The target is a bacterial MmcQ/YjbR family DNA-binding protein.

Target sequence: MNDPTQPICEKAMAFPDVVKGMSCNQTSFKASKSKFLFIGPGPKGQGYKAMFKLDQSAPQARELAEKEPGRYKIGASAGWVTVLFTAEKPMPKIVWEKWLKESYQLSCK

Starting antibody Fv: VH: QVQLVQSGAEVKKPGASVKVSCKASGYTFEEYYHHWVRQAPGQGLEWMGRIFVELDLIKYAPRLQDRVTMTRDTSTSTVYMELSSLRSEDTAVYYCASWEDNLQYWGQGTTVTVSS VL: DVVMTQSPLSLPVTLGQPASISCKSSQSLVYLNGNTNLNWFQQRPGQSPRRLIYQISNRDPGVPDRFSGSGSGTDFTLKISRVEAEDVGVYYCLQLWEYILLFGQGTRLEIK

The predicted pose of the binder on its target:
Amino acid sequence: MNDPTQPICEKAMAFPDVVKGMSCNQTSFKASKSKFLFIGPGPKGQGYKAMFKLDQSAPQARELAEKEPGRYKIGASAGWVTVLFTAEKPMPKIVWEKWLKESYQLSCK
Amino acid sequence: QVQLVQSGAEVKKPGASVKVSCKASGYTFEEYYHHWVRQAPGQGLEWMGRIFVELDLIKYAPRLQDRVTMTRDTSTSTVYMELSSLRSEDTAVYYCASWEDNLQYWGQGTTVTVSS
Amino acid sequence: DVVMTQSPLSLPVTLGQPASISCKSSQSLVYLNGNTNLNWFQQRPGQSPRRLIYQISNRDPGVPDRFSGSGSGTDFTLKISRVEAEDVGVYYCLQLWEYILLFGQGTRLEIK
């Protein structure tokens, strides 16, 4: 069984000046200004959860949340988006690569 | 080499439907937004809608949402625009355009003429 | 709804002289990183639109340096420093916002 969070975590650590930590039972990743990824077990230990801060991609996240409300959720904090996924239905690579880069860039400086 | 190749010109009667195709090559088709834009003779450009292929995210211009349908066939890297209940005002050149970040490409256009 | 408004709609220019086209949006569409996805397109007679400028001021490859874009917020300008015969056509400002294309009405550039 492959851990679908592993490629996301590897890419997050490859960015410059990233610090890995823990926050609310999730792995957190911090850039120079602020945290840009929370990732770990999903609710009640079912599946996985990842959280990203978005601006330019926020409309795409809203459309996904309308289409798949059990999978994509708009967070209470401005710009944060939550994705629930499993090993059988991981986050699409084109989504998490783009969202991760955007979240990191918003969290620099 | 990136190309968007559209289907040929169409002549239709009022009340009919038209389906225009746009075949993409030279890029990762699934990872781009594909827009449809039309231009009536002597007029400006009008956005009709777009589809993001990988996630099947579709949005239509409100003026057209009751008559336009956008679909895709990933096996042939082709997007489609179907416009129903045609009127003479729908006479236009129909363009497909793909767009992701700063990269954008346009098809050659498809002339659709609606006449009695 | 955001409206893009161009002026002038018709622009006769003497060959070799400068030309300037204005584009205004009804509201500012700036992302948190400062980006504004404002584009300028040229449509020559009988052809598909061709992008000249993206993100306000960046020229696409192969676009002559006589074309320049500027502006911010709601006010944008395309300038042609010396109009040439091949510049005849219609120029559109276009803002990509929320994955929607927002077109200006177009400016028809003619020699004379």
């Amino acid at each position: 069984m492959n851990d679908p969070t592993q490629p996301i975590c590897e890419k997050a650590m490859a960015f410059p000046d990233v610090v890995k930590g823990m926050s609310c039972n999730q792995t957190s990743f911090k850039a120079s200004k602020s945290k840009f990824l929370f990732i770990g077990p999903g609710p009640k230990g079912q599946g996985y959860k990842a959280m990203f801060k978005l601006d330019q991609s926020a409309p795409q996240a809203r459309e996904l949340a309308e289409k798949e409300p059990g999978r994509y959720k708009i967070g209470a904090s401005a710009g944060w988006v939550t994705v629930l996924f499993t090993a059988e239905k991981p986050m699409p690579k084109i989504v998490w690569e783009k969202w991760l880069k955007e979240s990191y860039q918003l969290s620099c400086k | 080499q990136v190309q968007l190749v559209q289907s040929g010109a169409e002549v239709k009667k009022p009340g009919a439907s038209v389906k225009v195709s746009c075949k993409a090559s030279g890029y990762t088709f699934e990872e781009y937004y594909h827009h449809w834009v039309r231009q009536a003779p002597g007029q400006g450009l009008e956005w009709m809608g777009r589809i993001f292929v990988e996630l099947d995210l579709i949005k239509y211009a409100p003026r057209l949402q009751d008559r336009v349908t956008m679909t895709r066939d990933t096996s042939t890297s082709t997007v489609y625009m179907e416009l129903s209940s045609l009127r003479s005002e729908d006479t236009a050149v129909y363009y497909c355009a793909s767009w992701e970040d700063n990269l954008q490409y346009w098809g050659q256009g498809t002339t659709v003429t609606v006449s009695s | 709804d955001v409206v893009m408004t161009q002026s002038p709609l018709s622009l006769p220019v003497t060959l070799g002289q400068p030309a300037s086209i204005s584009c205004k949006s009804s509201q500012s569409l700036v992302y948190l990183n400062g980006n504004t996805n404002l584009n300028w397109f040229q449509q020559r007679p009988g052809q598909s639109p061709r992008r000249l400028i993206y993100q306000i001021s960046n020229r696409d490859p192969g676009v002559p340096d006589r074309f320049s874009g500027s502006g911010s917020g709601t006010d944008f300008t395309l300038k042609i420093s010396r109009v040439e015969a091949e510049d005849v056509g219609v120029y559109y400002c276009l803002q990509l916002w929320e994955y929607i294309l927002l077109f200006g009405q177009g400016t028809r550039l003619e020699i004379k």

All structures and outcomes described here are computed predictions, and none has been measured in an experiment.

The first trial makes the substitution H:Tyr33→Asn in the starting design, our initial template (H: and L: mark the binder's heavy and light chains, target residues have no prefix, and each chain is numbered sequentially). This CDR-H1 tyrosine hydrogen-bonds to Gln60 on a target helix. Predicted affinity decreases sharply. The variant cannot be placed reliably on the target, perhaps because asparagine is too short to reach Gln60 or fill the ring's space.

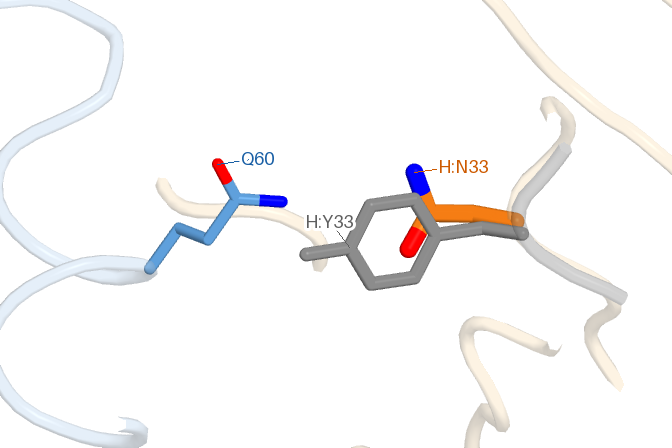
H:Tyr33→Asn beside Gln60, with the old side chain in gray, the new one in orange and the target in blue. Only one of the repeated predictions is pictured each time, with dashes for its possible hydrogen bonds; the description keeps to bonds found in a majority of the models.

Next comes L:Leu32→Ser in CDR-L1, where leucine rests against the target loop residue Asp55 and shares a backbone hydrogen bond with it. The substitution is predicted to be severely damaging. No dependable binding mode emerges. Since serine offers the same backbone groups, the loss probably lies in leucine's nonpolar bulk.

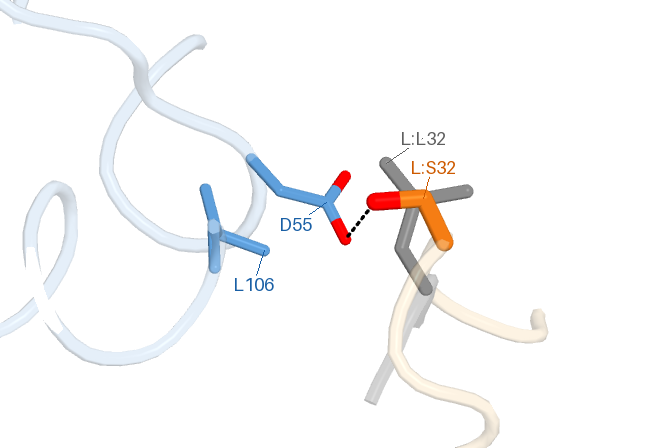
L:Leu32→Ser with Asp55 and Leu106.

H:Thr28→Asn alters a CDR-H1 residue that has no lasting contact with the target. Predicted affinity is essentially unchanged, and the template keeps threonine. Asparagine also stays off the target, which likely explains the indifference. Elsewhere, L:Leu32 picks up a contact with Leu106, to no evident benefit.

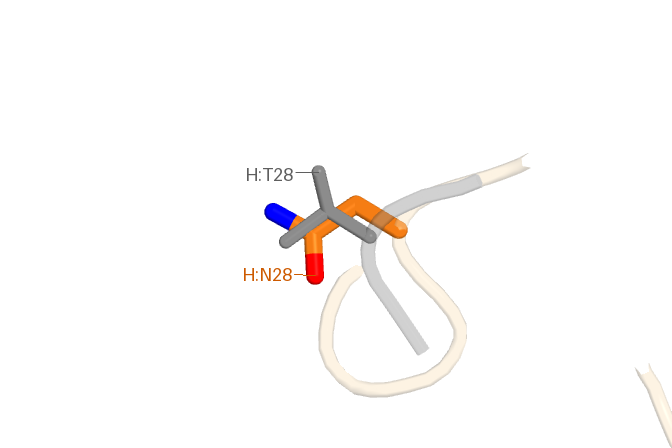
H:Thr28→Asn, with no target residue near enough to show.

In CDR-L3, L:Glu98→Ser replaces a glutamate that lies against Pro59 and forms a salt bridge with Arg62. Predicted affinity increases, and this variant becomes the template. Serine keeps the Pro59 contact and gives up the salt bridge, so the contacts do not explain the gain. Possibly the ion pair does not repay the cost of stripping water from a flexible, charged side chain.

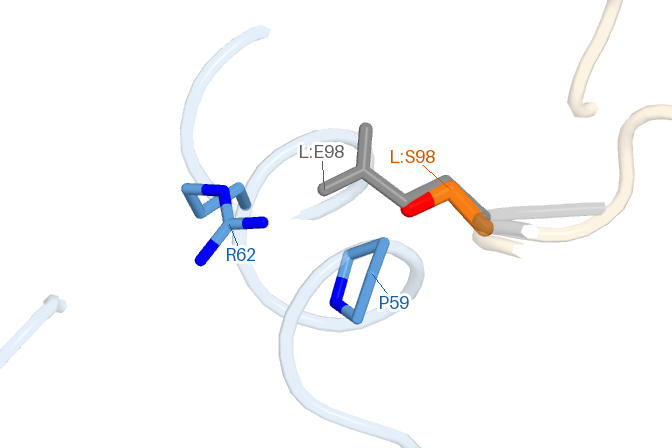
L:Glu98→Ser with Pro59 and Arg62.

L:Tyr31→Gly removes a CDR-L1 ring that sits against Asp55 and Gln56. The variant underperforms the template in silico by a wide margin. Glycine only grazes Asp55, and a new backbone hydrogen bond between L:Asn33 and Asp55 does not compensate. This target loop seems to need a broad side chain covering it.

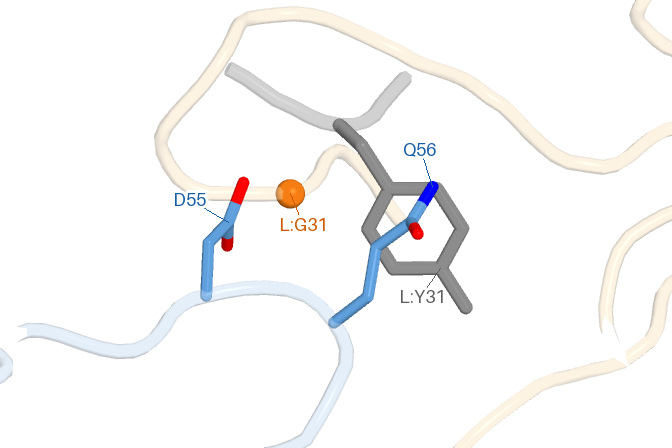
L:Tyr31→Gly with Asp55 and Gln56.

L:Tyr31→Ser exchanges the same ring over Asp55 and Gln56 for a small polar group. This is expected to hurt. Serine hydrogen-bonds to Asp55, and L:Asn33 again gains its backbone bond, but these polar links apparently cannot replace the ring's packing.

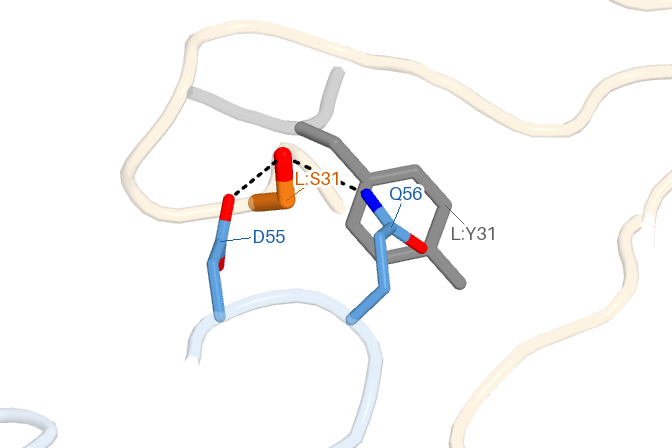
L:Tyr31→Ser beside Asp55 and Gln56.

The next trial, L:Tyr99→Ser, changes the CDR-L3 tyrosine that covers Pro59 and Gln60. Predicted affinity decreases steeply. The modelled complex is too uncertain for new contacts to be read. Aromatic rings pack well against proline, and serine presumably offers too little surface for this stretch of helix.

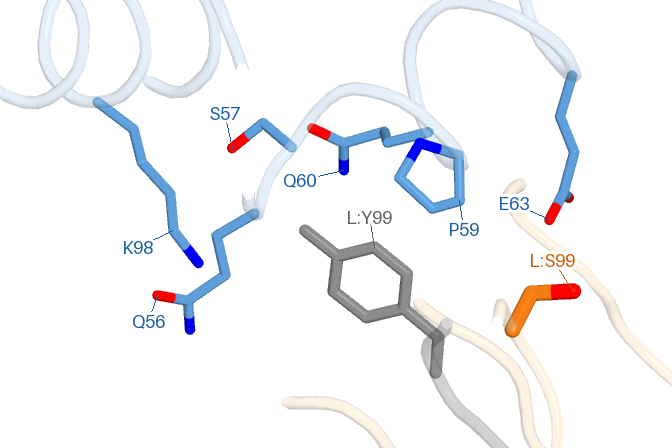
L:Tyr99→Ser overlaid on the template's pose, with Pro59, Gln60 and surrounding target residues.

L:Tyr31→Phe deletes only the hydroxyl from the ring contacting Asp55 and Gln56. The variant underperforms in silico, so tyrosine stays. Phenylalanine touches the same target residues, which leaves the loss unexplained and is thin evidence for a specific role of the hydroxyl.

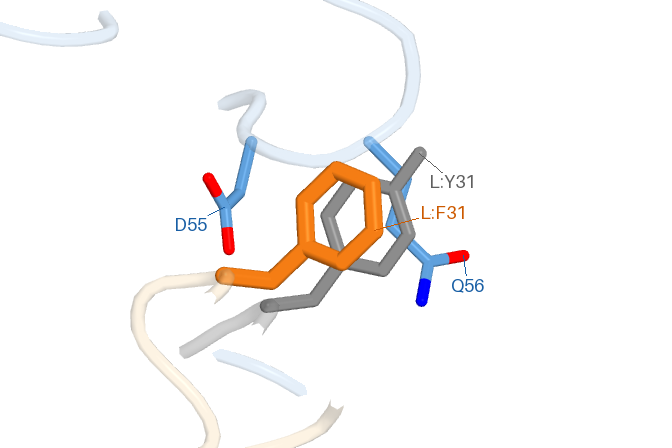
L:Tyr31→Phe with Asp55 and Gln56.

In CDR-H2, H:Glu54→Pro replaces a glutamate that leans on Ile94, part of another target helix. The substitution is predicted to be damaging. Proline makes only marginal contact with Ile94. Its short reach may be responsible, or the constraint it puts on the loop's backbone.

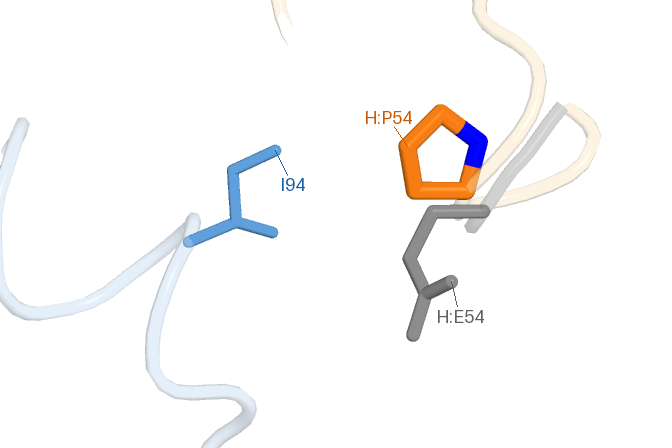
H:Glu54→Pro beside Ile94.

H:Glu31→Tyr changes a CDR-H1 glutamate that also lies against Ile94. It is predicted to be advantageous and joins L:Ser98 in the template. Tyrosine keeps the same partner, suggesting that hydrophobic Ile94 is better matched by an uncharged neighbor than by a carboxylate.

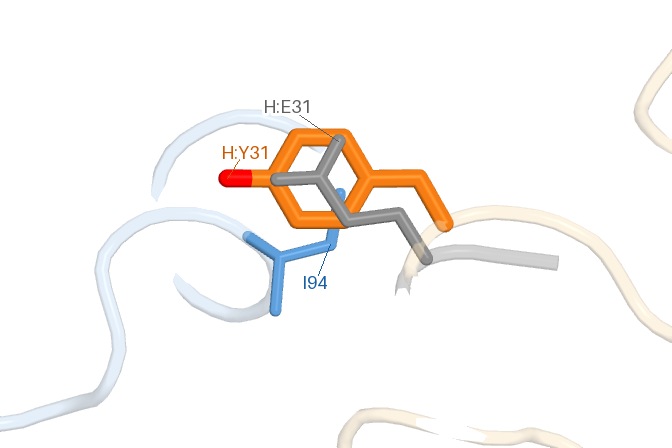
H:Glu31→Tyr with Ile94.

H:Arg50→Lys retains the positive charge of a CDR-H2 residue that forms a salt bridge with Glu63. It is expected to hurt badly. The variant has no trustworthy modelled pose. Charge alone appears insufficient: arginine's longer reach and flat guanidinium group, which can engage both carboxylate oxygens, probably matter.

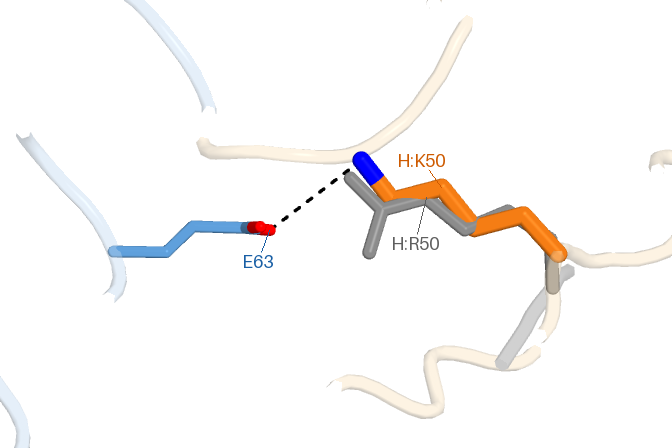
H:Arg50→Lys with Glu63.

H:Glu54→Leu returns to the CDR-H2 glutamate resting on Ile94. The variant outperforms the template in silico and replaces it. Leucine only brushes Pro92, Ile94 and Val95, so tight packing is an unlikely explanation. More plausibly, it removes a charge from beside this nonpolar patch without restricting the backbone as proline does.

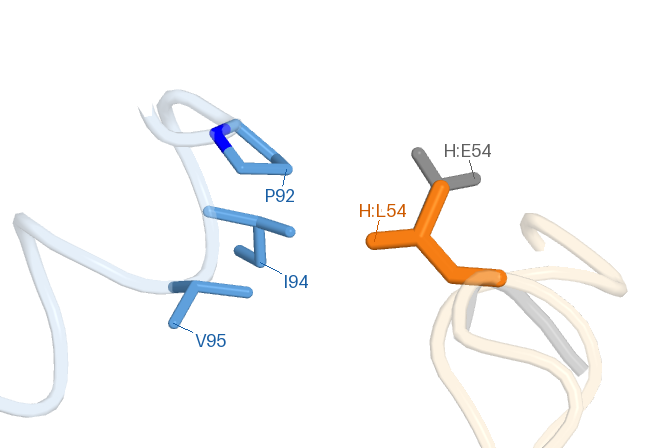
H:Glu54→Leu with Pro92, Ile94 and Val95.

H:Tyr31→Ala trims the recently adopted tyrosine on Ile94 to a methyl group. It is predicted to be tolerated, with no clear gain or loss, and the template retains tyrosine. Alanine still contacts Ile94, and H:Leu54 settles more firmly against that residue. The earlier gain here may therefore owe more to losing glutamate than to adding a ring, although H:Leu54 could be compensating.

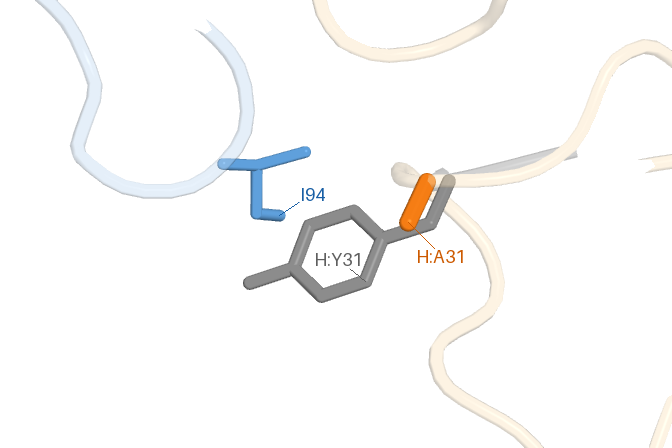
H:Tyr31→Ala beside Ile94.

L:Tyr31→Phe is now tried on the template carrying H:Tyr31 and H:Leu54, in which L:Tyr31 still lies over Asp55 and Gln56. Predicted affinity holds about level, and the substitution is not adopted. Phenylalanine again preserves the contacts, so they do not reveal why it fares differently this time. Any value of the hydroxyl seems to depend on the rest of the design.

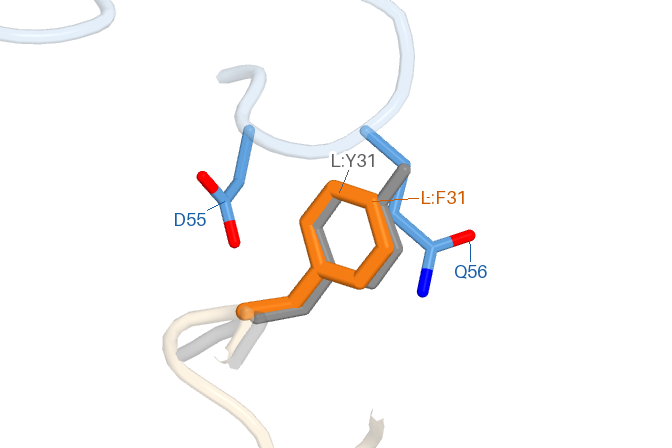
L:Tyr31→Phe beside Asp55 and Gln56.

L:Tyr99→Gly removes the side chain that meets Pro59 and Gln60. The variant greatly underperforms in silico. Glycine makes no persistent contact with the target. Together with the serine result, this points to the tyrosine's bulk as a major support of the interface.

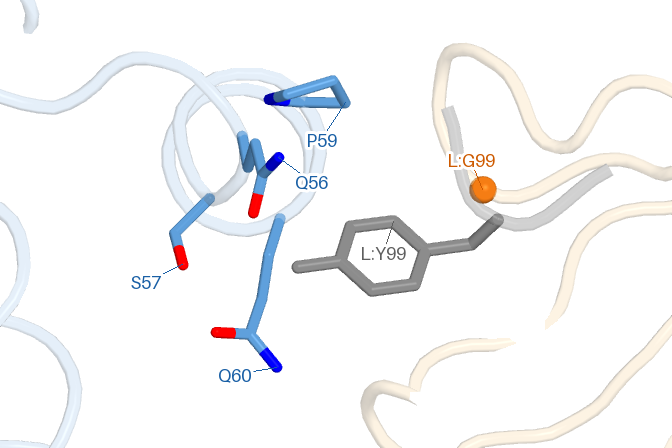
L:Tyr99→Gly with Gln56, Ser57, Pro59 and Gln60.

H:Asp56→Thr changes a CDR-H2 aspartate that holds Lys67 through both a salt bridge and a backbone hydrogen bond. The substitution is predicted to be neutral, and aspartate stays. Threonine keeps the backbone bond and loses the salt bridge, implying that this ion pair adds little.

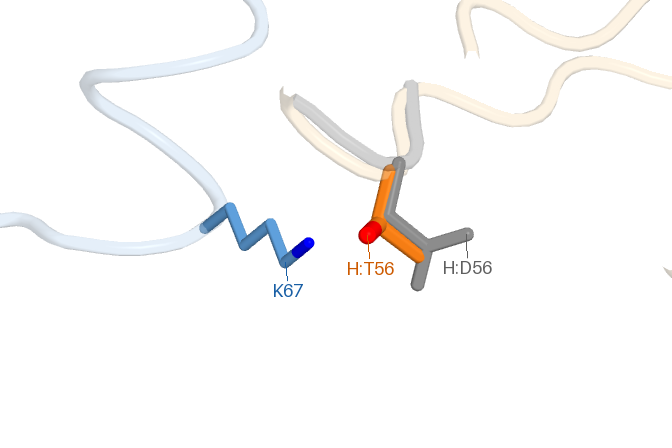
H:Asp56→Thr with Lys67.

The best design overall combines L:Glu98→Ser, H:Glu31→Tyr and H:Glu54→Leu. It far outperforms the starting design in silico, and its interface is modelled with confidence.

Final design: VH: QVQLVQSGAEVKKPGASVKVSCKASGYTFEYYYHHWVRQAPGQGLEWMGRIFVLLDLIKYAPRLQDRVTMTRDTSTSTVYMELSSLRSEDTAVYYCASWEDNLQYWGQGTTVTVSS VL: DVVMTQSPLSLPVTLGQPASISCKSSQSLVYLNGNTNLNWFQQRPGQSPRRLIYQISNRDPGVPDRFSGSGSGTDFTLKISRVEAEDVGVYYCLQLWSYILLFGQGTRLEIK

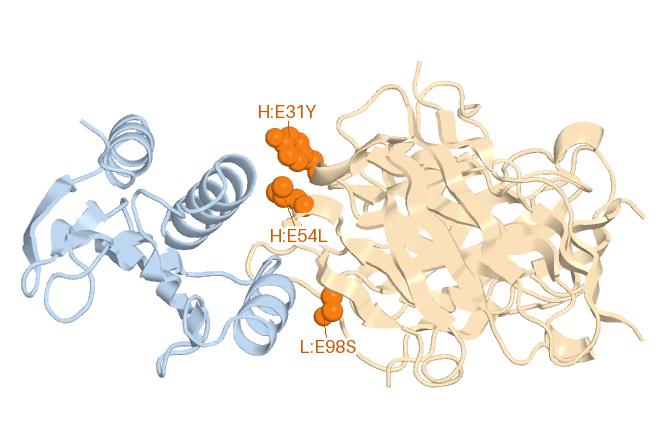
The final complex, with the target in pale blue, the binder in pale orange and the side chains that differ from the start as orange spheres.

The predictions favor a binder that meets the target helix around Pro59, Gln60 and Glu63 with large, well-matched side chains: L:Tyr99 against Pro59 and Gln60, H:Tyr33 hydrogen-bonded to Gln60, and H:Arg50 paired with Glu63. At the Asp55–Gln56 loop they favor nonpolar bulk at L:Leu32 and an aromatic ring at L:Tyr31, where tyrosine is a safer choice than phenylalanine. Near Ile94, uncharged residues are preferred: tyrosine or alanine at H:31, and leucine at H:54. Beside Pro59, serine suits L:98 better than glutamate.

The final model also places H:Leu55 and H:Leu57 against Leu64, and pairs H:Glu100 and H:Asp101 with Lys98, but no trial tests these positions. Salt bridges need judging individually, since the one to Glu63 appears important while those to Arg62 and Lys67 appear dispensable. The predictions argue against small residues in place of H:Tyr33, L:Tyr31, L:Leu32 or L:Tyr99, lysine at H:50, proline at H:54, and glutamates next to Ile94.